Tuning a minibinder against an archaeal aromatic ring hydroxylase

The target is an aromatic ring hydroxylase from Archaea.

Target sequence: MVKEEEVWKVLRGIVDPEIGANLVDLGLIYEVRVDNGKDIYVKMTLTIPGCPLMNVLPAMVEEKLSQLEGVGKITVQLTFDPPWTPDRMSKELRELYGW

Starting binder sequence: SLNLSPKEFNKMFKEAKKEYKRLERRVKRILKKLDPNSKVYKKIKRLDRLNEDTFKEVESLSPEEAQRPLGRFIFLNLLLRFRLDEVEQ

Structure prediction before any mutation:
């Protein structure tokens, strides 16, 4: 049985290969849901819309989540509404990057 | 992943340098108009220093070694642009 907390833990383990910070600290994850203890929905964004280097992130998320035991259907929805801003970064990351 | 070929790396670094030079001109112009003791002045200076240090790091490394520093440089350009745009409103 998949719990939402386990999904968040996986997402914190996924590091943006360009920036070197995890997706949760970057503020890229807008929503997580787990339906029927197995089906995972993630709504996420990118820091720059349409950047080819960022297009790999949704596939990385799907791949890592598929490794959870008992996982069913995985939906990763990419959105830019609202657009990402640096204010979405964790406090620690904002301090590191002088924001 | 950021496993760029040398050709892809050089192209991305060239574009990032162009953006950096544009941002540096904006930084100079904006800082002249700001109180050096203001929070916004200090935030711009900090980002500008981090960005310059990362640029120098990318220059000092082989393309293979500079993969992550290049990504960081591009991201710092983005953050500095956000800050400068915010101030120039």
């Amino acid at each position: 049985m998949v719990k939402e907390e386990e999904v968040w833990k996986v997402l914190r383990g996924i590091v943006d290969p360009e920036i070197g910070a995890n997706l949760v600290d970057l503020g890229l994850i807008y929503e997580v849901r787990v339906d029927n203890g197995k089906d995972i929905y993630v709504k996420m964004t990118l820091t720059i819309p349409g950047c080819p280097l960022m297009n790999v992130l949704p596939a990385m998320v799907e791949e890592k989540l598929s490794q959870l035991e008992g996982v069913g259907k995985i939906t990763v929805q990419l959105t830019f509404d609202p657009p990402w801003t640096p204010d979405r970064m964790s406090k620690e990351l904002r301090e590191l990057y002088g924001w | 992943s950021l496993n760029l070929s040398p050709k892809e790396f050089n192209k991305m670094f060239k574009e990032a340098k162009k953006e950096y030079k544009r941002l540096e001109r904006r930084v100079k112009r904006i800082l002249k108009k700001l109180d050096p003791n203001s929070k916004v002045y200090k935030k711009i200076k900090r980002l500008d220093r981090l960005n310059e240090d990362t640029f120098k790091e990318v220059e000092s490394l082989s393309p293979e070694e500079a993969q992550r520093p290049l990504g960081r440089f591009i991201f710092l350009n983005l953050l500095l642009r956000f800050r400068l745009d915010e101030v120039e409103q």

All structures and binding outcomes here are computational predictions, not measurements.

With the starting binder as the parent, mutant K43L/L50F/F75E behaves as a severely compromised binder in the prediction. In the parent, F75 on helix 3 lies against target I19, W84, M89 and Y97, while on helix 2, L50 meets target Y97 and K43 grazes target G98. The mutant cannot be placed reliably. Burying a carboxylate among nonpolar side chains is a likely cause, although the other changes may contribute.

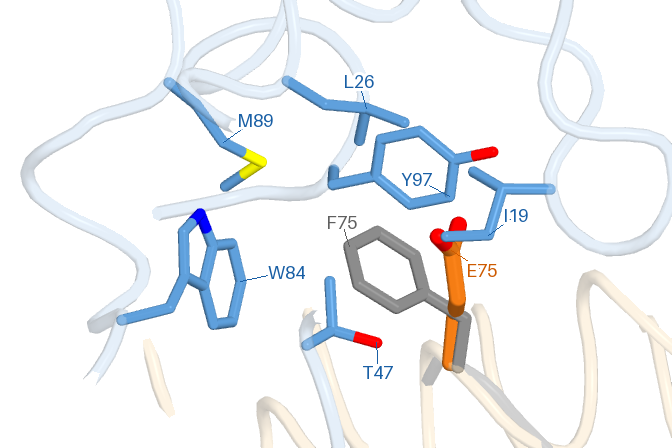
F75E is laid onto the parent's pose near target I19, W84, M89 and Y97, with the old side chain gray, the new one orange and target residues blue. Throughout, dashed lines are the polar contacts of just the one model drawn; the text goes by what most predictions agree on, which may be fewer bonds.

For the R46K/L50M/L78N mutant, predicted affinity for the target rises relative to the parent. On helix 2, K46 keeps the arginine's hydrogen bond to the backbone of target E95 and adds one to that of L96, while M50 still meets target Y97. On helix 3, N78 retains the leucine's contact with target I48 and hydrogen bonds to the backbone of T47. Satisfying these backbone groups may explain the gain, but nearby packing also shifts and binder R83 gains a bond to the backbone of target G98. This mutant becomes the parent.

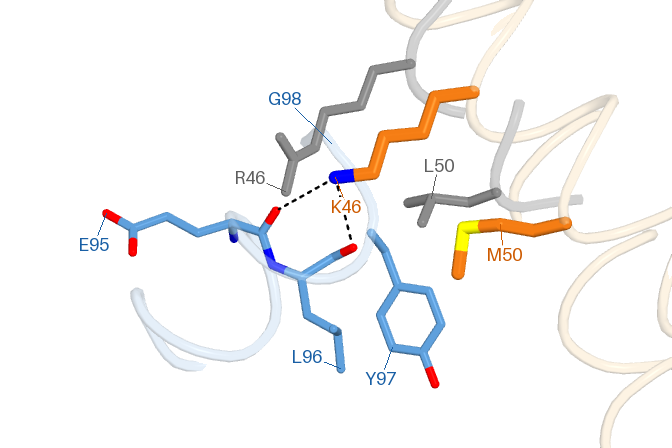
R46K and L50M are shown with target E95, L96, Y97 and G98.

Computed affinity following K43L/E86F turns out lower. L43 rests on target G98, which the lysine only brushed, while F86 on helix 3 loses the glutamate's faint contact with target W99. Both changes probably add nonpolar surface that finds little cover.

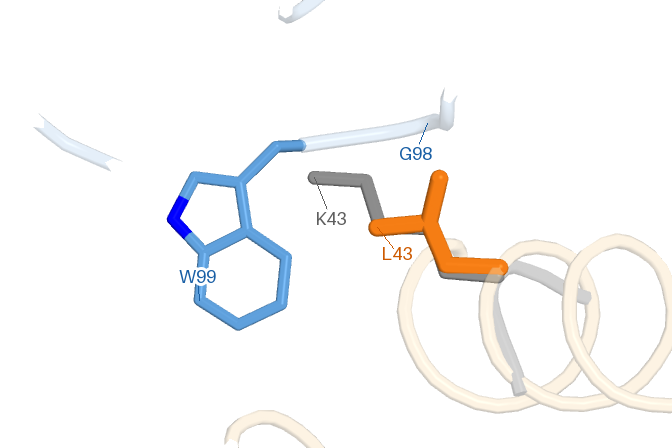
K43L is shown with target G98 and W99.

Mutant L2F/K46D/L79A is modelled as a much weaker binder, with no dependable bound arrangement. In the parent, L2 in the N-terminal loop touches target E18 and L53, and L79 on helix 3 fits against target W84, P86 and Y97. Alanine would leave that site underfilled, and aspartate cannot donate the hydrogen bonds of binder K46. Either loss could matter, as could the bulkier F2.

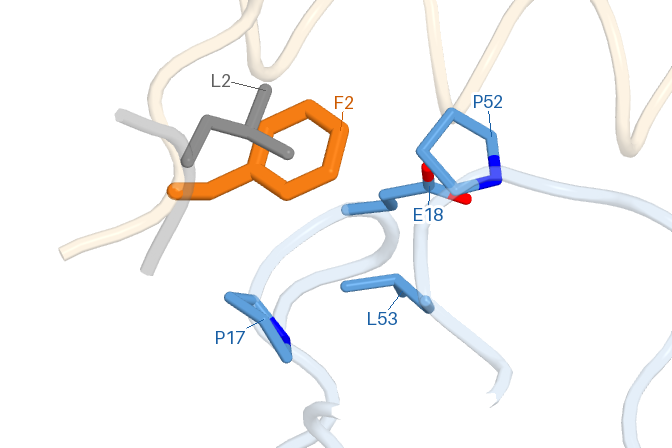
L2F is shown with target P17, E18, P52 and L53.

For L4F/F75N/E86D, expected affinity falls sharply. Loop residue 4 still meets target L53, and position 86 had little contact to lose. N75, however, keeps only target I19, giving up T47 and Y97, and binder L79 parts from target W84. The small polar amide seems a poor substitute for the phenyl ring.

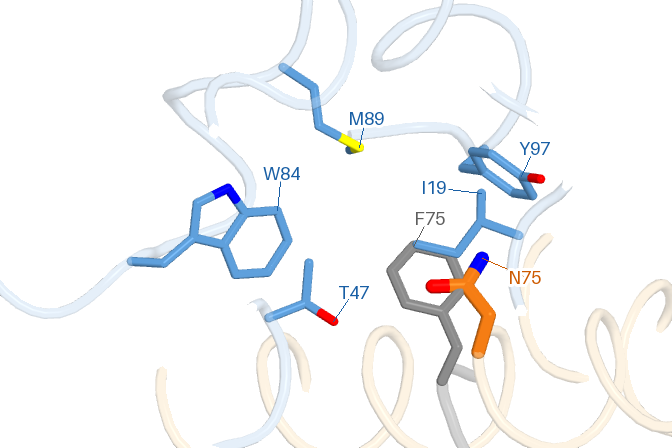
F75N is shown with target I19, T47, W84, M89 and Y97.

Predicted affinity following F75V/L76Y/L79T turns out far lower, and the binder's placement becomes uncertain. All three original helix 3 residues touch target Y97. Valine and threonine are shorter and branch at the beta carbon, so they may weaken both packing and helix, while tyrosine needs more room than leucine.

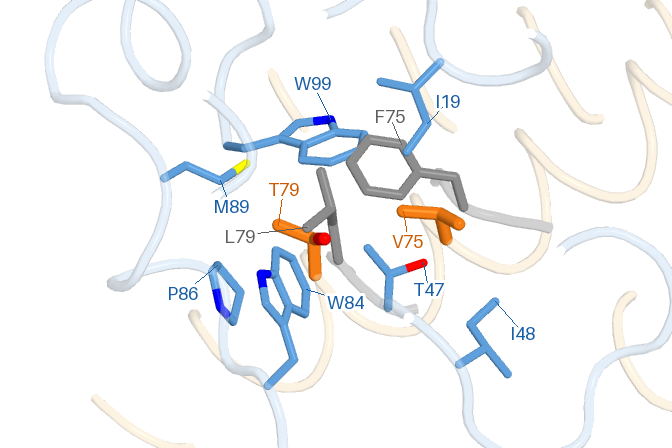
F75V and L79T are shown with target I19, T47, W84, P86 and M89.

Mutant L2A/F82I behaves as an improved binder in the model. A2 gives up the leucine's packing against target E18 and L53 and merely skims the surface. I82 on helix 3 keeps target P86 and W99 but releases W84 and T85, and binder E86 now lies near the like-charged target D87. These contacts do not explain the gain. Both changes pass into the new parent.

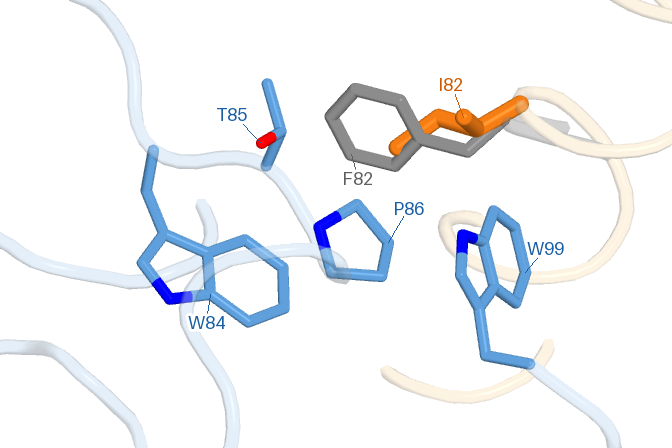
F82I is shown with target W84, T85, P86 and W99.

For N78L/R83W, computed affinity falls relative to this parent. L78 lies against target T47 and I48, and W83 on helix 3 against target W99, but the hydrogen bonds to the backbones of target T47 and G98 disappear. Nonpolar contact apparently does not repay their loss.

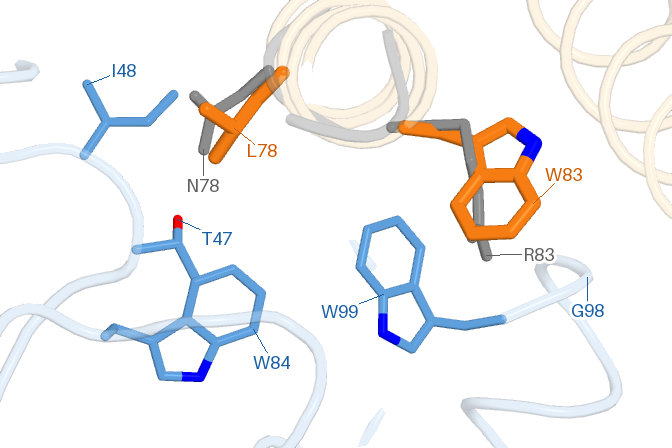
N78L and R83W are shown with target T47, I48, G98 and W99.

Modelled affinity following M12E/K43R/E52R is essentially unchanged. E12 on helix 1 keeps target P52 but loses L53, R43 meets target G98 as the lysine did, and binder position 52 on helix 2 has no lasting contact either way. These sites appear tolerant, and the parent is retained.

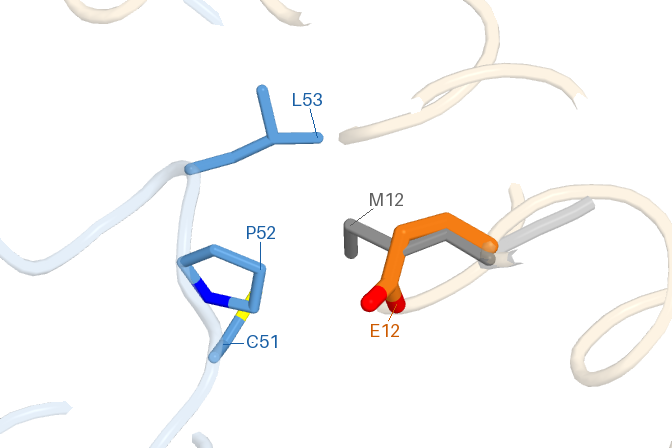
M12E is shown with target C51, P52 and L53.

Mutant L70V/F75I is predicted to be a greatly compromised binder. L70 on helix 3 only grazed target L53, whereas F75 reached target I19, T47, W84 and Y97. I75 retains just the tyrosine contact, and binder K46 loses its bond to target E95. Hydrophobicity alone seems insufficient at position 75, where the ring's reach and flat shape probably count.

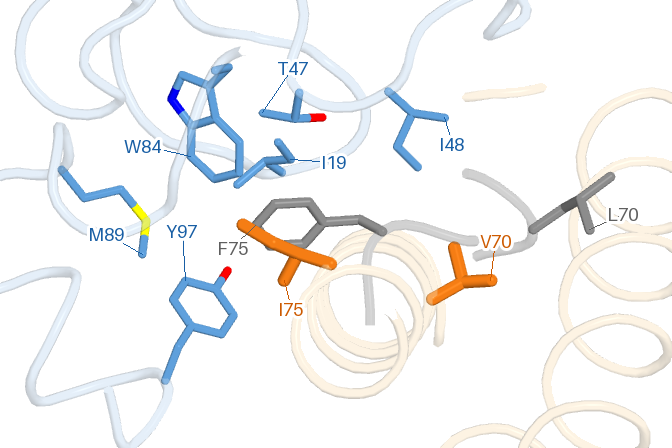
F75I and L70V are shown with target I19, T47, W84 and Y97.

For E59A/I74M/R83K, expected affinity stays about level, and the parent stands. Binder position 59 on helix 2 remains out of contact, while position 74 on helix 3 trades target I48 for C51. K83 loses the arginine's bond to target G98 but still lies along W99, suggesting that this bond is dispensable.

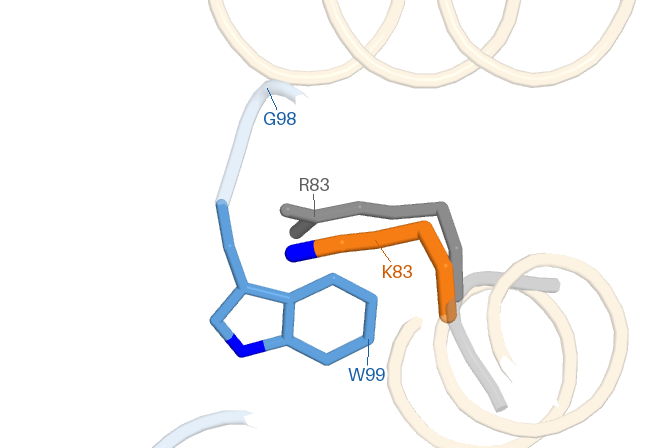
R83K is shown with target G98 and W99.

Predicted affinity following I74M/I82F/R83K turns out much the same as the parent's. M74 and K83 repeat their previous contacts, and the restored F82 regains target W84 and T85 without evident benefit. Position 82 seems to accept either hydrophobic residue, and none of these changes is kept.

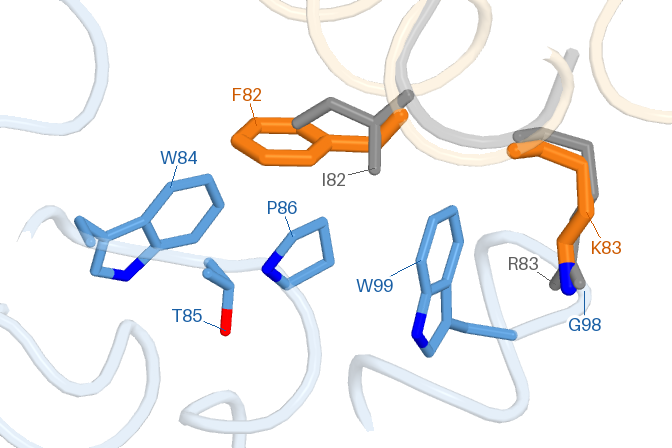
I82F and R83K are shown with target W84, T85, P86, G98 and W99.

Mutant A2L/N78Y/R83Y behaves as a far poorer binder in the calculation. L2 returns to target L53, Y78 preserves the asparagine's contacts with target T47 and I48, and Y83 meets target W99 without bonding to G98. Elsewhere, binder K46 loses its bond to target L96, and binder L47 and R68 leave target Y97 and P17. The bulky tyrosines may shift the binder on its site.

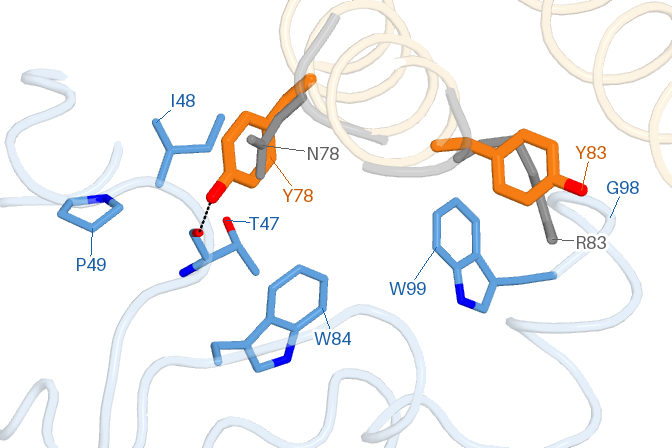
N78Y and R83Y are shown with target T47, I48, G98 and W99.

For L47A/Q67R/L79E, modelled affinity drops steeply. A47 on helix 2 loses the leucine's contacts with target Y97 and W99, while position 67 on helix 3 stays marginal. E79 hydrogen bonds to target W99 but leaves W84. Lost packing and a charge amid aromatic rings probably outweigh that bond and a new one from binder R68 to the backbone of target P17.

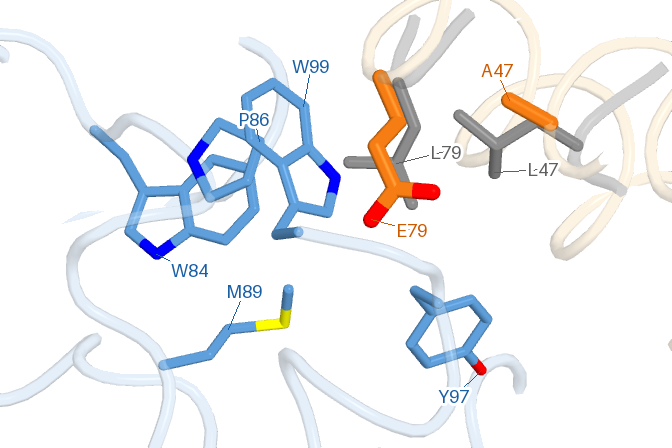
L79E and L47A are shown with target W84, P86, Y97 and W99.

Computed affinity following K43P/K46L/F75Y turns out much lower, and no trustworthy complex emerges. Each change offers a possible cause. Proline can disrupt helix 2 beside target G98, leucine cannot replace the lysine's bonds to target E95 and L96, and tyrosine brings a hydroxyl into the largely nonpolar site of binder F75.

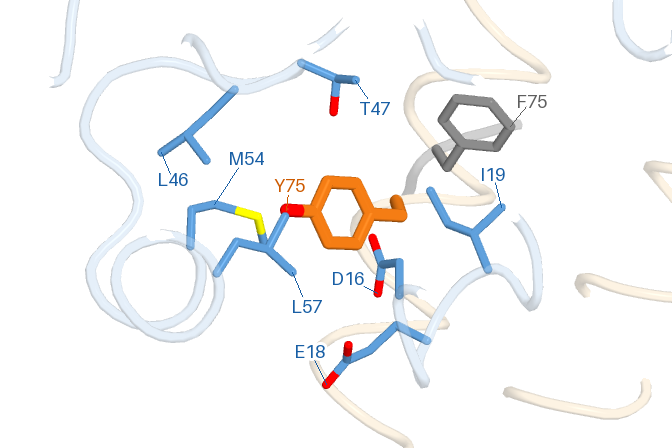
F75Y is shown with target D16, E18, I19, L46 and T47.

Mutant I74P/E86Q is predicted to be a compromised binder. Q86 removes the like-charge pairing with target D87 and reaches W99, but P74 keeps little of the isoleucine's contact with target I48, and binder R68 leaves target P17. Proline lacks a backbone amide hydrogen and may distort helix 3, masking any benefit from glutamine.

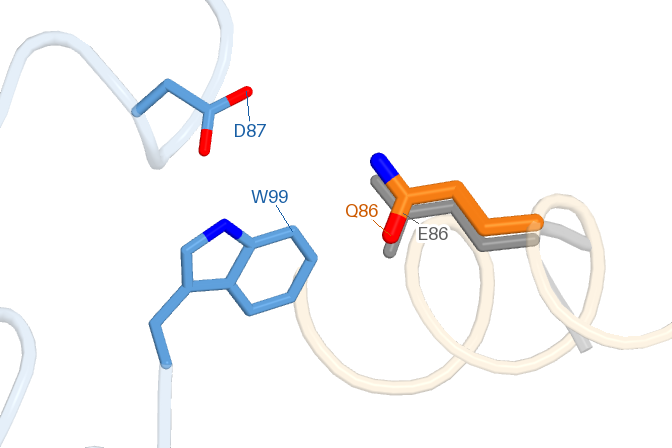
E86Q is shown with target D87 and W99.

For S1F/N78Y, expected affinity falls. At the binder's N terminus, S1 skimmed target V56, whereas F1 settles on target P17. Y78 touches target I48 and W84 but here lacks the bond to T47. Added aromatic contact seems not to compensate for the asparagine's compact fit, though neither change is tested alone.

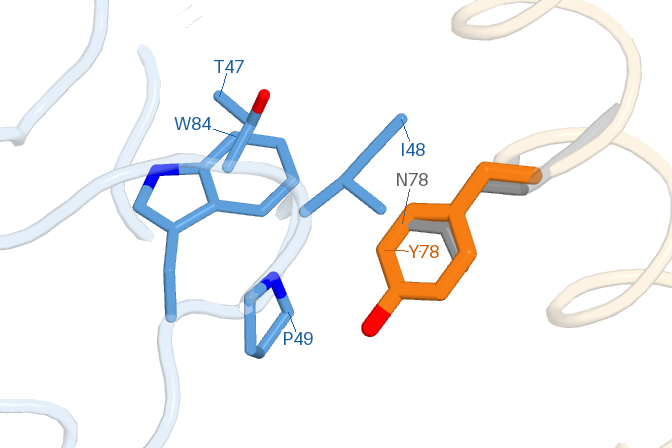
N78Y is shown with target T47, I48, P49 and W84.

Predicted affinity following L47W/L79Y turns out far lower. W47 loses target Y97 and only brushes G98 and W99. Y79 exchanges target W84 and Y97 for M89 and W99, bonding to the latter's backbone. Binder R83 gains a salt bridge to target D87, but binder K46 loses its backbone bonds. The larger rings probably push helix 2 away from the target.

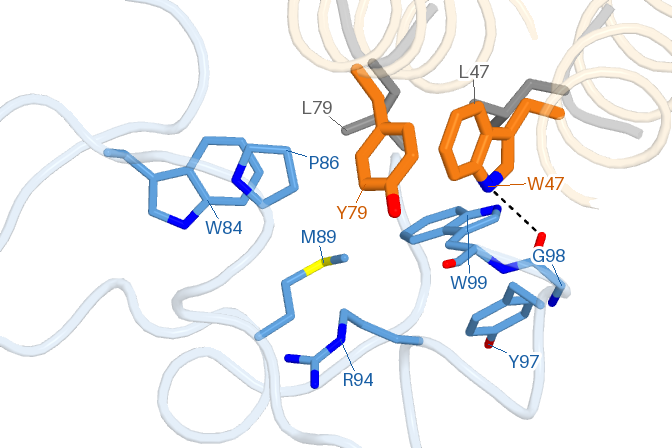
L79Y and L47W are shown with target W84, P86, M89, Y97 and W99.

The best design overall is the last parent, L2A/R46K/L50M/L78N/F82I, which has a confidently modelled interface and is predicted to bind better than the starting binder.

Final binder sequence: SANLSPKEFNKMFKEAKKEYKRLERRVKRILKKLDPNSKVYKKIKKLDRMNEDTFKEVESLSPEEAQRPLGRFIFLNNLLRIRLDEVEQ

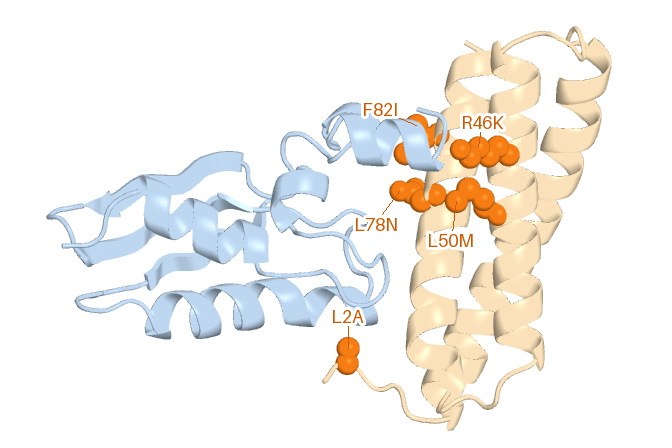
The final complex has the target in pale blue and the binder in pale orange, with side chains that differ from the start as orange spheres.

The predictions favor a binder that presents a closely fitted hydrophobic face to target I19, W84, P86, Y97 and W99. Its center is phenylalanine at binder position 75 and leucine at 79, supported by leucines at 47 and 76, methionine at 50, and isoleucine or phenylalanine at 82. Around this face they favor hydrogen bond donors that reach the target backbone, with lysine at 46 for target E95 and L96 and asparagine at 78 for target T47. Arginine or lysine at 83 suits target W99, and a small residue suffices at binder position 2.

Because the changes come in groups, these preferences are inferences. The predictions argue against replacing binder F75, putting smaller, polar or bulkier residues in place of the leucines at 47 and 79, placing aromatic rings at 78 or 83, removing the donor at 46, and introducing proline into the contacting helices.